Researcher: The target is the SRPBCC domain-containing protein from Luteococcus sanguinis, possibly a single domain of it: RVWAELTSSGTPRGWLYDTIATSDWQPGSRYEMRTEDGFLMIDGEVLESEAPNRLHLGFGCHWDAEVDAEEPGTLSYDLRSIGDATELTVTSADLGPATRASAEESNDEIYAGLKAQLES

The starting binder is a nanobody, numbered sequentially along its chain: QVQLVESGGGLVQAGGSLRLSCAASGFIDDSYITYWYRQAPGKEREWVAAINIAGGDTRYADSVKGRFTISRDNAKNTVYLQMNSLKPEDTAVYYCNVLDLSPGRPPKRYWGQGTQVTVSA

Predicted structure:
Amino acid sequence: RVWAELTSSGTPRGWLYDTIATSDWQPGSRYEMRTEDGFLMIDGEVLESEAPNRLHLGFGCHWDAEVDAEEPGTLSYDLRSIGDATELTVTSADLGPATRASAEESNDEIYAGLKAQLES
Amino acid sequence: QVQLVESGGGLVQAGGSLRLSCAASGFIDDSYITYWYRQAPGKEREWVAAINIAGGDTRYADSVKGRFTISRDNAKNTVYLQMNSLKPEDTAVYYCNVLDLSPGRPPKRYWGQGTQVTVSA
Repeated sequence: RVWAELTSSGTPRGWLYDTIATSDWQPGSRYEMRTEDGFLMIDGEVLESEAPNRLHLGFGCHWDAEVDAEEPGTLSYDLRSIGDATELTVTSADLGPATRASAEESNDEIYAGLKAQLES
Repeated sequence: QVQLVESGGGLVQAGGSLRLSCAASGFIDDSYITYWYRQAPGKEREWVAAINIAGGDTRYADSVKGRFTISRDNAKNTVYLQMNSLKPEDTAVYYCNVLDLSPGRPPKRYWGQGTQVTVSA
């Protein structure tokens, strides 16, 4: 069920600023995450998509001028089954300083929110 | 810390008008978008309208275009939703929401507590 949430399209992600993703989630395609009024928050290329275990994305962030000016990094989700549970590992790489600072400040809350949503 | 308080809801007959207010307090910096959402009983929350801090870029859901107008009074730190030609289908709790996009901070959404709008046939 974690995989389905990470690859959902057309519905707001409450754990990620209520952004709505648009993508077919196939390698080589693009994805965009926009607010409901159309403001682009995140986009990139789907680098790897190995259902249900791995999603590797280009990670371009656009919510302010400092973050928008930086080169895109990458973001990976790796899923591993442990008994009846799923372990999600979130990895980011090649982030510019402003994007890295924002991610480090916010990631714990974001992914705690994802976990809470899936366990409800 | 940002706090949002909605007001202006009530009971109105179909075809009538209401104006909702969203008063913000706390530190809201240079860049943010204010939204109105609504949620009818037993339904998912839906987006209604948006306005940026400059007040010139407004967006509306198709279901309310031409009937609702979002606006802003910077001196009062207040966003309004003027709702005209109301229909029973507009009955919902209306929420304001701020997406804070200020540089140097991660994006964050703040929600108000909601105000009830009831439109009778």

Modeller: All the structures and binding outcomes here are computed predictions, not measurements.

Researcher: The first step combines A50P in the binder's CDR2 loop with P103F in CDR3. What happens?

Modeller: The pair is predicted to diminish binding. Originally, binder A50 rests against target D37 and binder P103 against target D64. The variant cannot be placed reliably on the target, so its contacts are unknown. Adding one proline and removing another may disturb the backbone, but neither edit can be singled out. The starting design remains the running best.

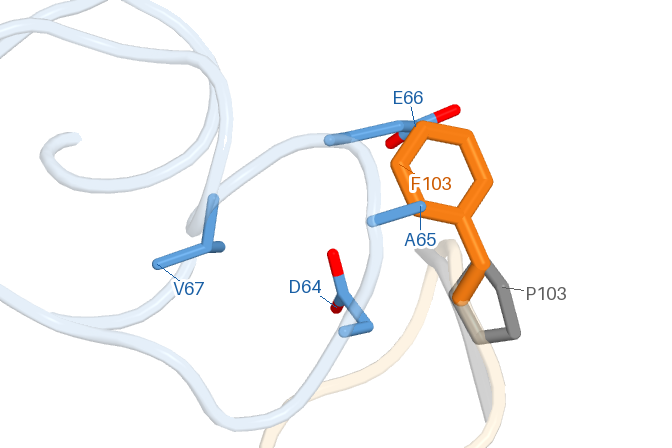
P103F is laid onto the earlier pose near target D64, A65, E66 and V67, with the old side chain gray, the new one orange and target residues blue. Throughout, dashed lines are the polar contacts of just the one model drawn; the text follows the consensus of the predictions, so the two can differ.

Researcher: What about L101K, P103G, P106A and P107M together in CDR3?

Modeller: Computed binding goes down, and the edits are dropped. Binder L101 and P107 together cover a hydrophobic patch made of target Y17, F39, M41 and W63. Binder P103 meets target D64, and P106 lies against target E105 and S106. No dependable pose emerges for the variant. Lysine may suit that greasy patch poorly, and losing the prolines may loosen the loop.

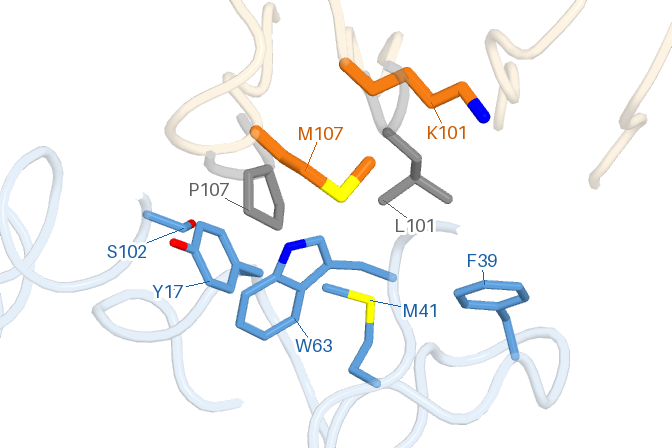
L101K and P107M are overlaid on the earlier pose, beside target Y17, F39, M41 and W63.

Researcher: How does I33R in CDR1 fare?

Modeller: It is predicted to boost binding. Isoleucine leans on target F39. Arginine keeps that contact and adds a salt bridge to target D37, probably because its long hydrocarbon stem can lie against the ring while its charged tip reaches the acid. I33R enters the running best.

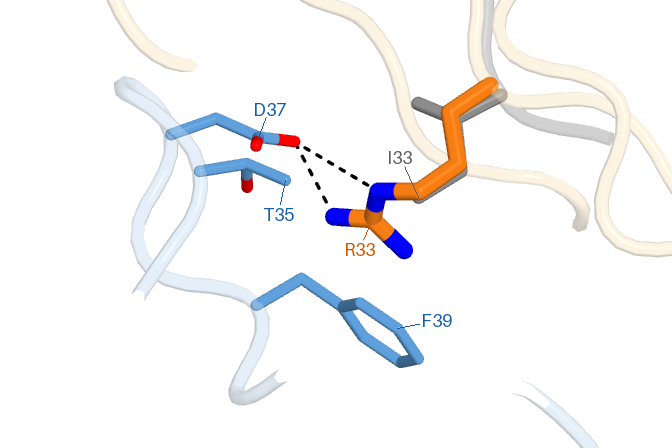
I33R is shown with target T35, D37 and F39.

Researcher: And R33T combined with L99D in CDR3?

Modeller: Predicted affinity decreases sharply. In the running best, binder R33 engages target D37 and F39, while binder L99 touches target M41. The variant's placement is uncertain, but threonine cannot form the salt bridge, and aspartate brings negative charge toward an already acidic surface. Either could contribute, and neither is kept.

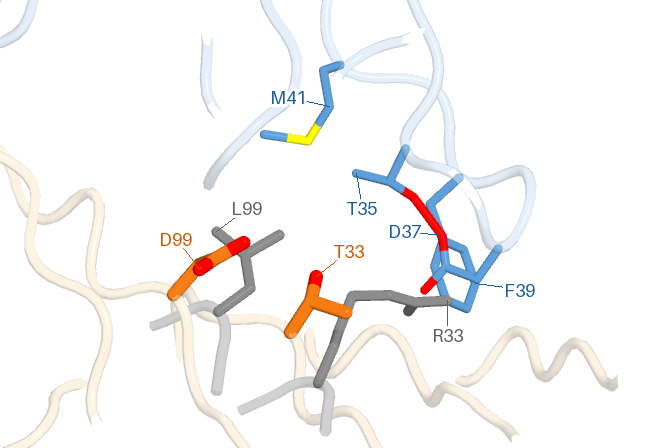
R33T and L99D appear with target T35, D37, F39 and M41.

Researcher: What do P106A and R109M do in CDR3?

Modeller: Computed binding is essentially unchanged. Alanine keeps proline's contacts with target S102, E105 and S106 and adds a backbone hydrogen bond to E105. Methionine stays against target Y17 and D18, but lacks arginine's salt bridge to D18 and hydrogen bond to the Y17 backbone. Elsewhere, binder L99 and P107 gain interactions with target Y17, while binder Y37 loses its bond to target E36 and P103 leaves target D64. Gains and losses may cancel. The running best stays as it is.

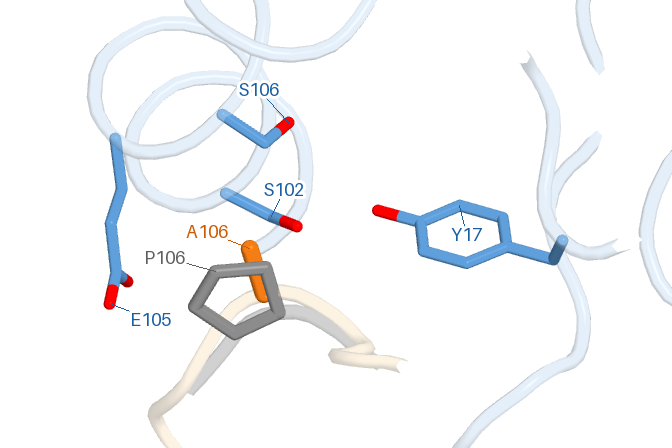
P106A is drawn with target Y17, S102, E105 and S106.

Researcher: The next step joins G55D in CDR2 with P106A, K108R and R109K in CDR3. How does it compare?

Modeller: It comes out ahead in the prediction, and all four edits carry forward. Binder A106 again hydrogen-bonds to target E105, plausibly because alanine has the backbone NH that proline lacks, though it loses touch with target S106. Binder K109 gives up the bond to the target Y17 backbone but retains the D18 salt bridge. Binder R108 only grazes Y17, where lysine had no stable contact, and position 55 has no lasting partner before or after.

Binder Y37 also gains a hydrogen bond to target D18, P107 gains a backbone bond to target Y17, and L99 shifts from target M41 to Y17. Adding backbone bonds while keeping the charge at 109 may explain the result, but no edit is isolated.

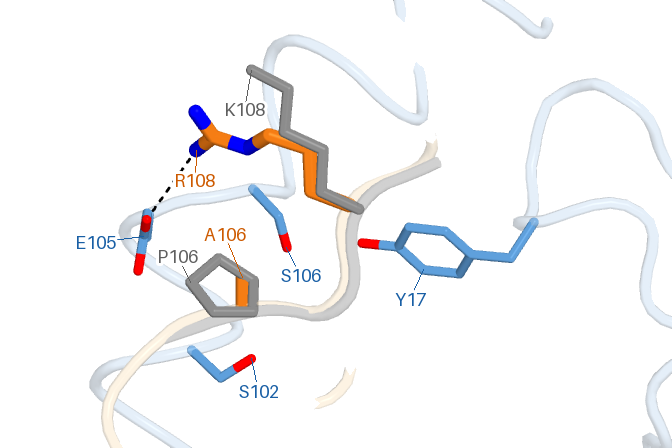
P106A and K108R are shown beside target Y17, S102, E105 and S106.

Researcher: Back in CDR1, what is the effect of R33H?

Modeller: Predicted affinity decreases. Histidine still contacts target F39, but offers D37 a hydrogen bond in place of a salt bridge. Being mostly neutral, it probably complements the acid less well. Binder L99 regains target M41, yet R33 stays in the running best.

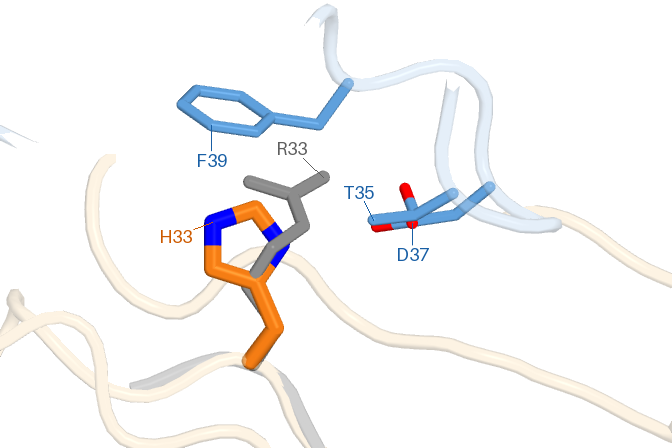
R33H appears alongside target T35, D37 and F39.

Researcher: And Y35D, in the same loop?

Modeller: Computed binding goes down steeply. The binder's tyrosine lies against target D37 and hydrogen-bonds to it. Aspartate instead puts a negative charge near that acid, where repulsion is likely. Binder Y37 also loses its bond to target D18, although binder R59 gains one to the D37 backbone. Y35 is retained.

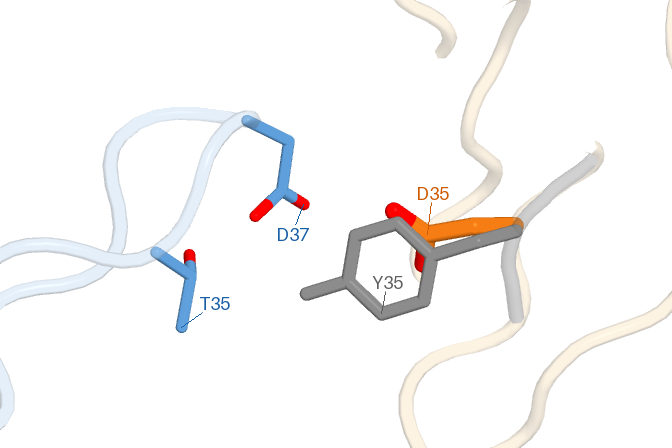
Y35D is shown with target T35 and D37.

Researcher: What follows from R108N and K109I in CDR3?

Modeller: This variant comes out behind in the prediction and is set aside. Binder position 108 brushes target Y17 either way. Isoleucine at 109 keeps the Y17 contact but loses target D18 altogether, salt bridge included, and binder Y37 loses its bond to target E36. Losing D18 may matter, though charge alone is an incomplete explanation: the earlier M109 variant, which still touched D18 and also introduced P106A, held level.

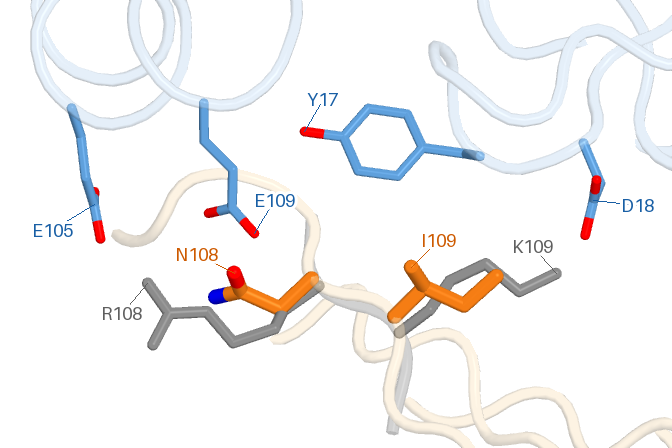
R108N and K109I are drawn with target Y17, D18, E105 and E109.

Researcher: How about S102K in the binder's CDR3?

Modeller: Predicted affinity stays about the same. Serine and lysine both merely skim target D64, so the added charge apparently finds no useful partner. The running best keeps serine.

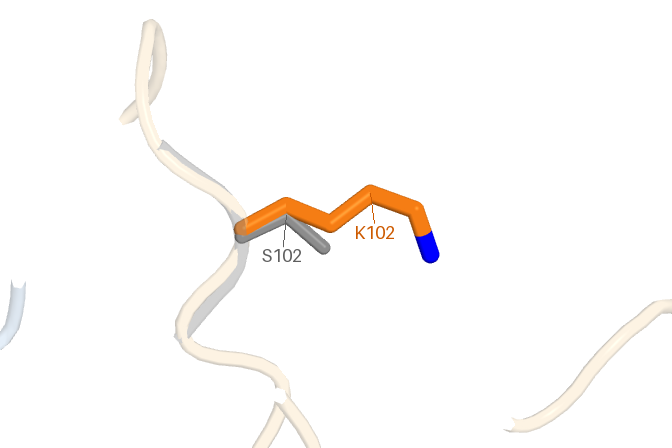
Binder S102K is shown with no target residue near enough to draw.

Researcher: What does R33V do in CDR1?

Modeller: It is predicted to diminish binding. Valine hardly reaches target D37, and both arginine's salt bridge and its contact with target F39 disappear. So do the links from binder Y37 to target E36 and binder P103 to target D64. Valine seems to lack the reach and charge this spot favors, and R33 remains.

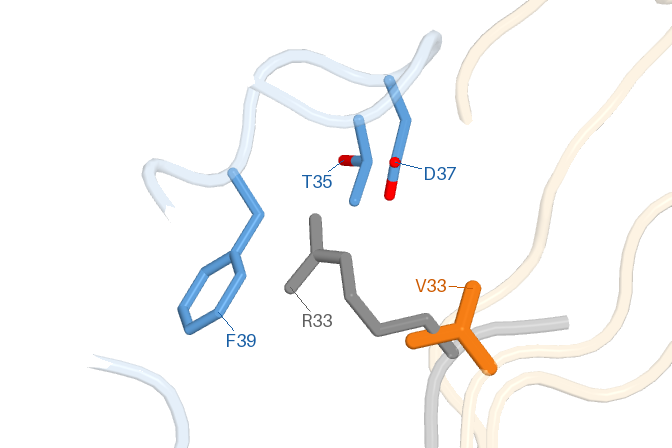
R33V is pictured with target T35, D37 and F39.

Researcher: Suppose Y35V in CDR1 comes with L99F, P103L and R105N in CDR3?

Modeller: That comes out far behind in the prediction. Beforehand, binder Y35 bonds to target D37, L99 meets target Y17, P103 meets target D64, and R105 lightly touches target W63, D64 and E105. There is no trustworthy pose afterward. Losing the tyrosine is a plausible cause, but the other edits could contribute. None carries forward.

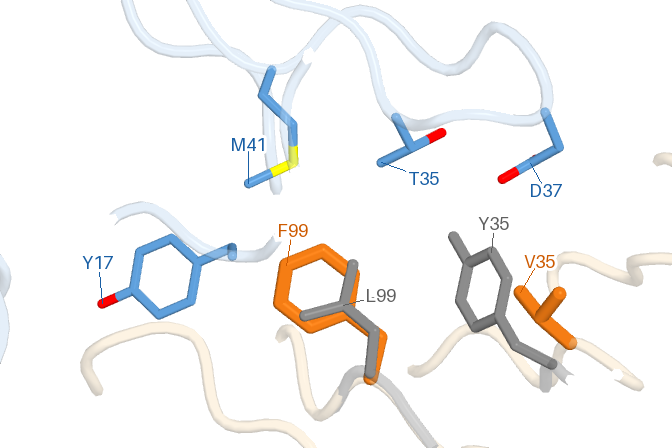
Y35V and L99F appear with target Y17, T35, D37 and M41.

Researcher: And Y35T by itself?

Modeller: Predicted affinity decreases greatly. Threonine has a hydroxyl too, but scarcely contacts target D37 and makes no hydrogen bond to it. Other contacts rearrange: binder Y37 and P103 lose their links to target D18 and D64, while binder R59 and K109 gain bonds to the target backbone. Since a neutral replacement also fares badly, tyrosine's reach and ring probably matter in themselves. Y35 stays.

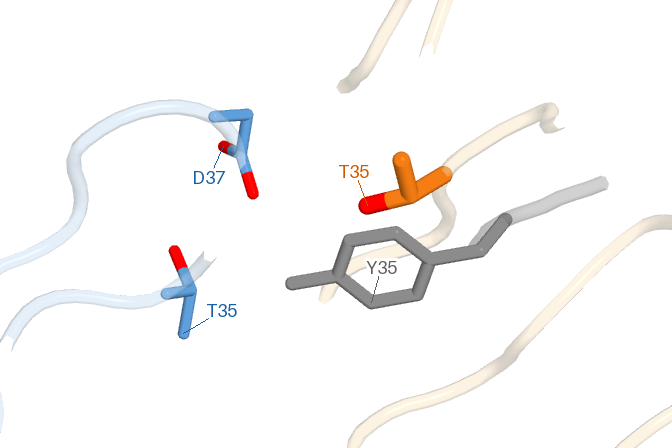
Y35T is drawn beside target T35 and D37.

Researcher: What happens with L99S, S102R, P103S and A106I in the binder's CDR3?

Modeller: Computed binding goes down by a wide margin, leaving the running best unchanged. Before the edits, binder L99 contacts target Y17, while P103 and, faintly, binder S102 meet target D64. Binder A106 sits against target S102 and bonds to E105. The variant has no reliable placement. Lost hydrophobic contact, a looser loop or crowding at 106 are all possible reasons.

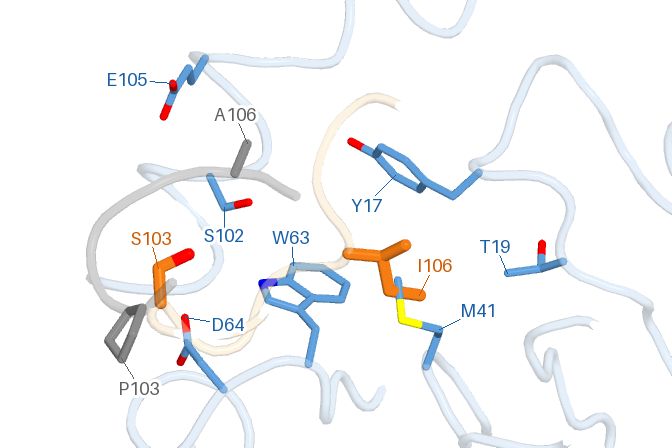
A106I and P103S are laid onto the earlier pose, with target residues including W63, D64, S102 and E105.

Researcher: How do I28T and Y32R in CDR1 fare?

Modeller: Predicted affinity increases, and both join the running best. Neither position contacts the target steadily, before or after. Binder G104 gains a backbone hydrogen bond to target D64 as P103 loses its contact there. Extra positive charge might suit the acidic surface, but the contacts do not clearly explain the gain.

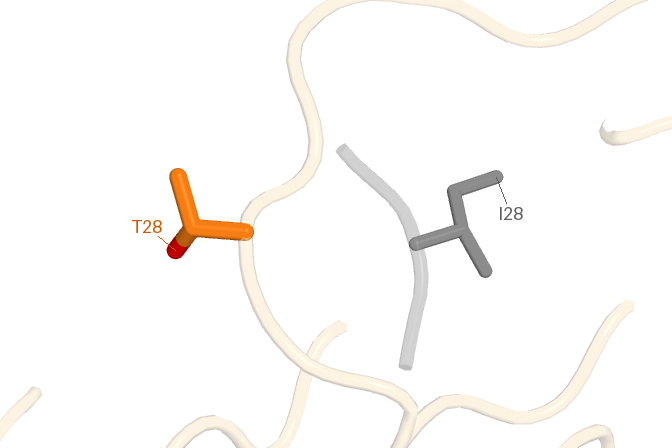
I28T is shown with the old binder laid onto the new pose and no target residue close enough to draw.

Researcher: Which design is best overall?

Modeller: The one carrying I28T, Y32R, I33R, G55D, P106A, K108R and R109K. It comes out far ahead of the start in the prediction, with moderate confidence in its modelled interface. Its sequence is: QVQLVESGGGLVQAGGSLRLSCAASGFTDDSRRTYWYRQAPGKEREWVAAINIADGDTRYADSVKGRFTISRDNAKNTVYLQMNSLKPEDTAVYYCNVLDLSPGRAPRKYWGQGTQVTVSA

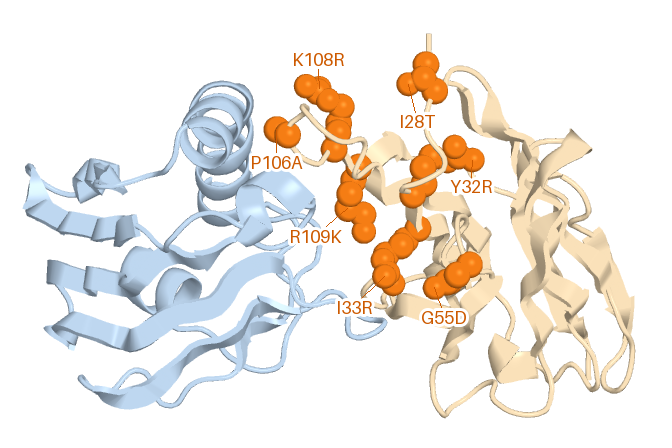
The whole final complex shows the target in pale blue, the binder in pale orange and side chains that differ from the start as orange spheres.

Researcher: So what does this target want from a binder?

Modeller: The predictions favor positive charges and hydrogen-bond donors that reach its acidic residues. The clearest evidence is around target D37, where single edits support arginine at binder 33 and tyrosine at 35. Binder W47, A50 and R59 also rest against that loop, and framework Y37 bonds to target D18 and E36. In the final model, binder R45 and K109 pair with target D18, while binder R105 and R108 pair with the target's helical E105 and E109, respectively, though their separate contributions are untested.

In CDR3, the favored design keeps nonpolar L99, L101 and P107 over target Y17, F39, M41 and W63, with small residues at binder 104 and 106 making backbone bonds. The predictions argue against shorter or uncharged replacements for R33 and against small or acidic ones for Y35. More tentatively, since those edits come in groups, they discourage polar residues at 99 and 101 and stripping several prolines from CDR3 at once.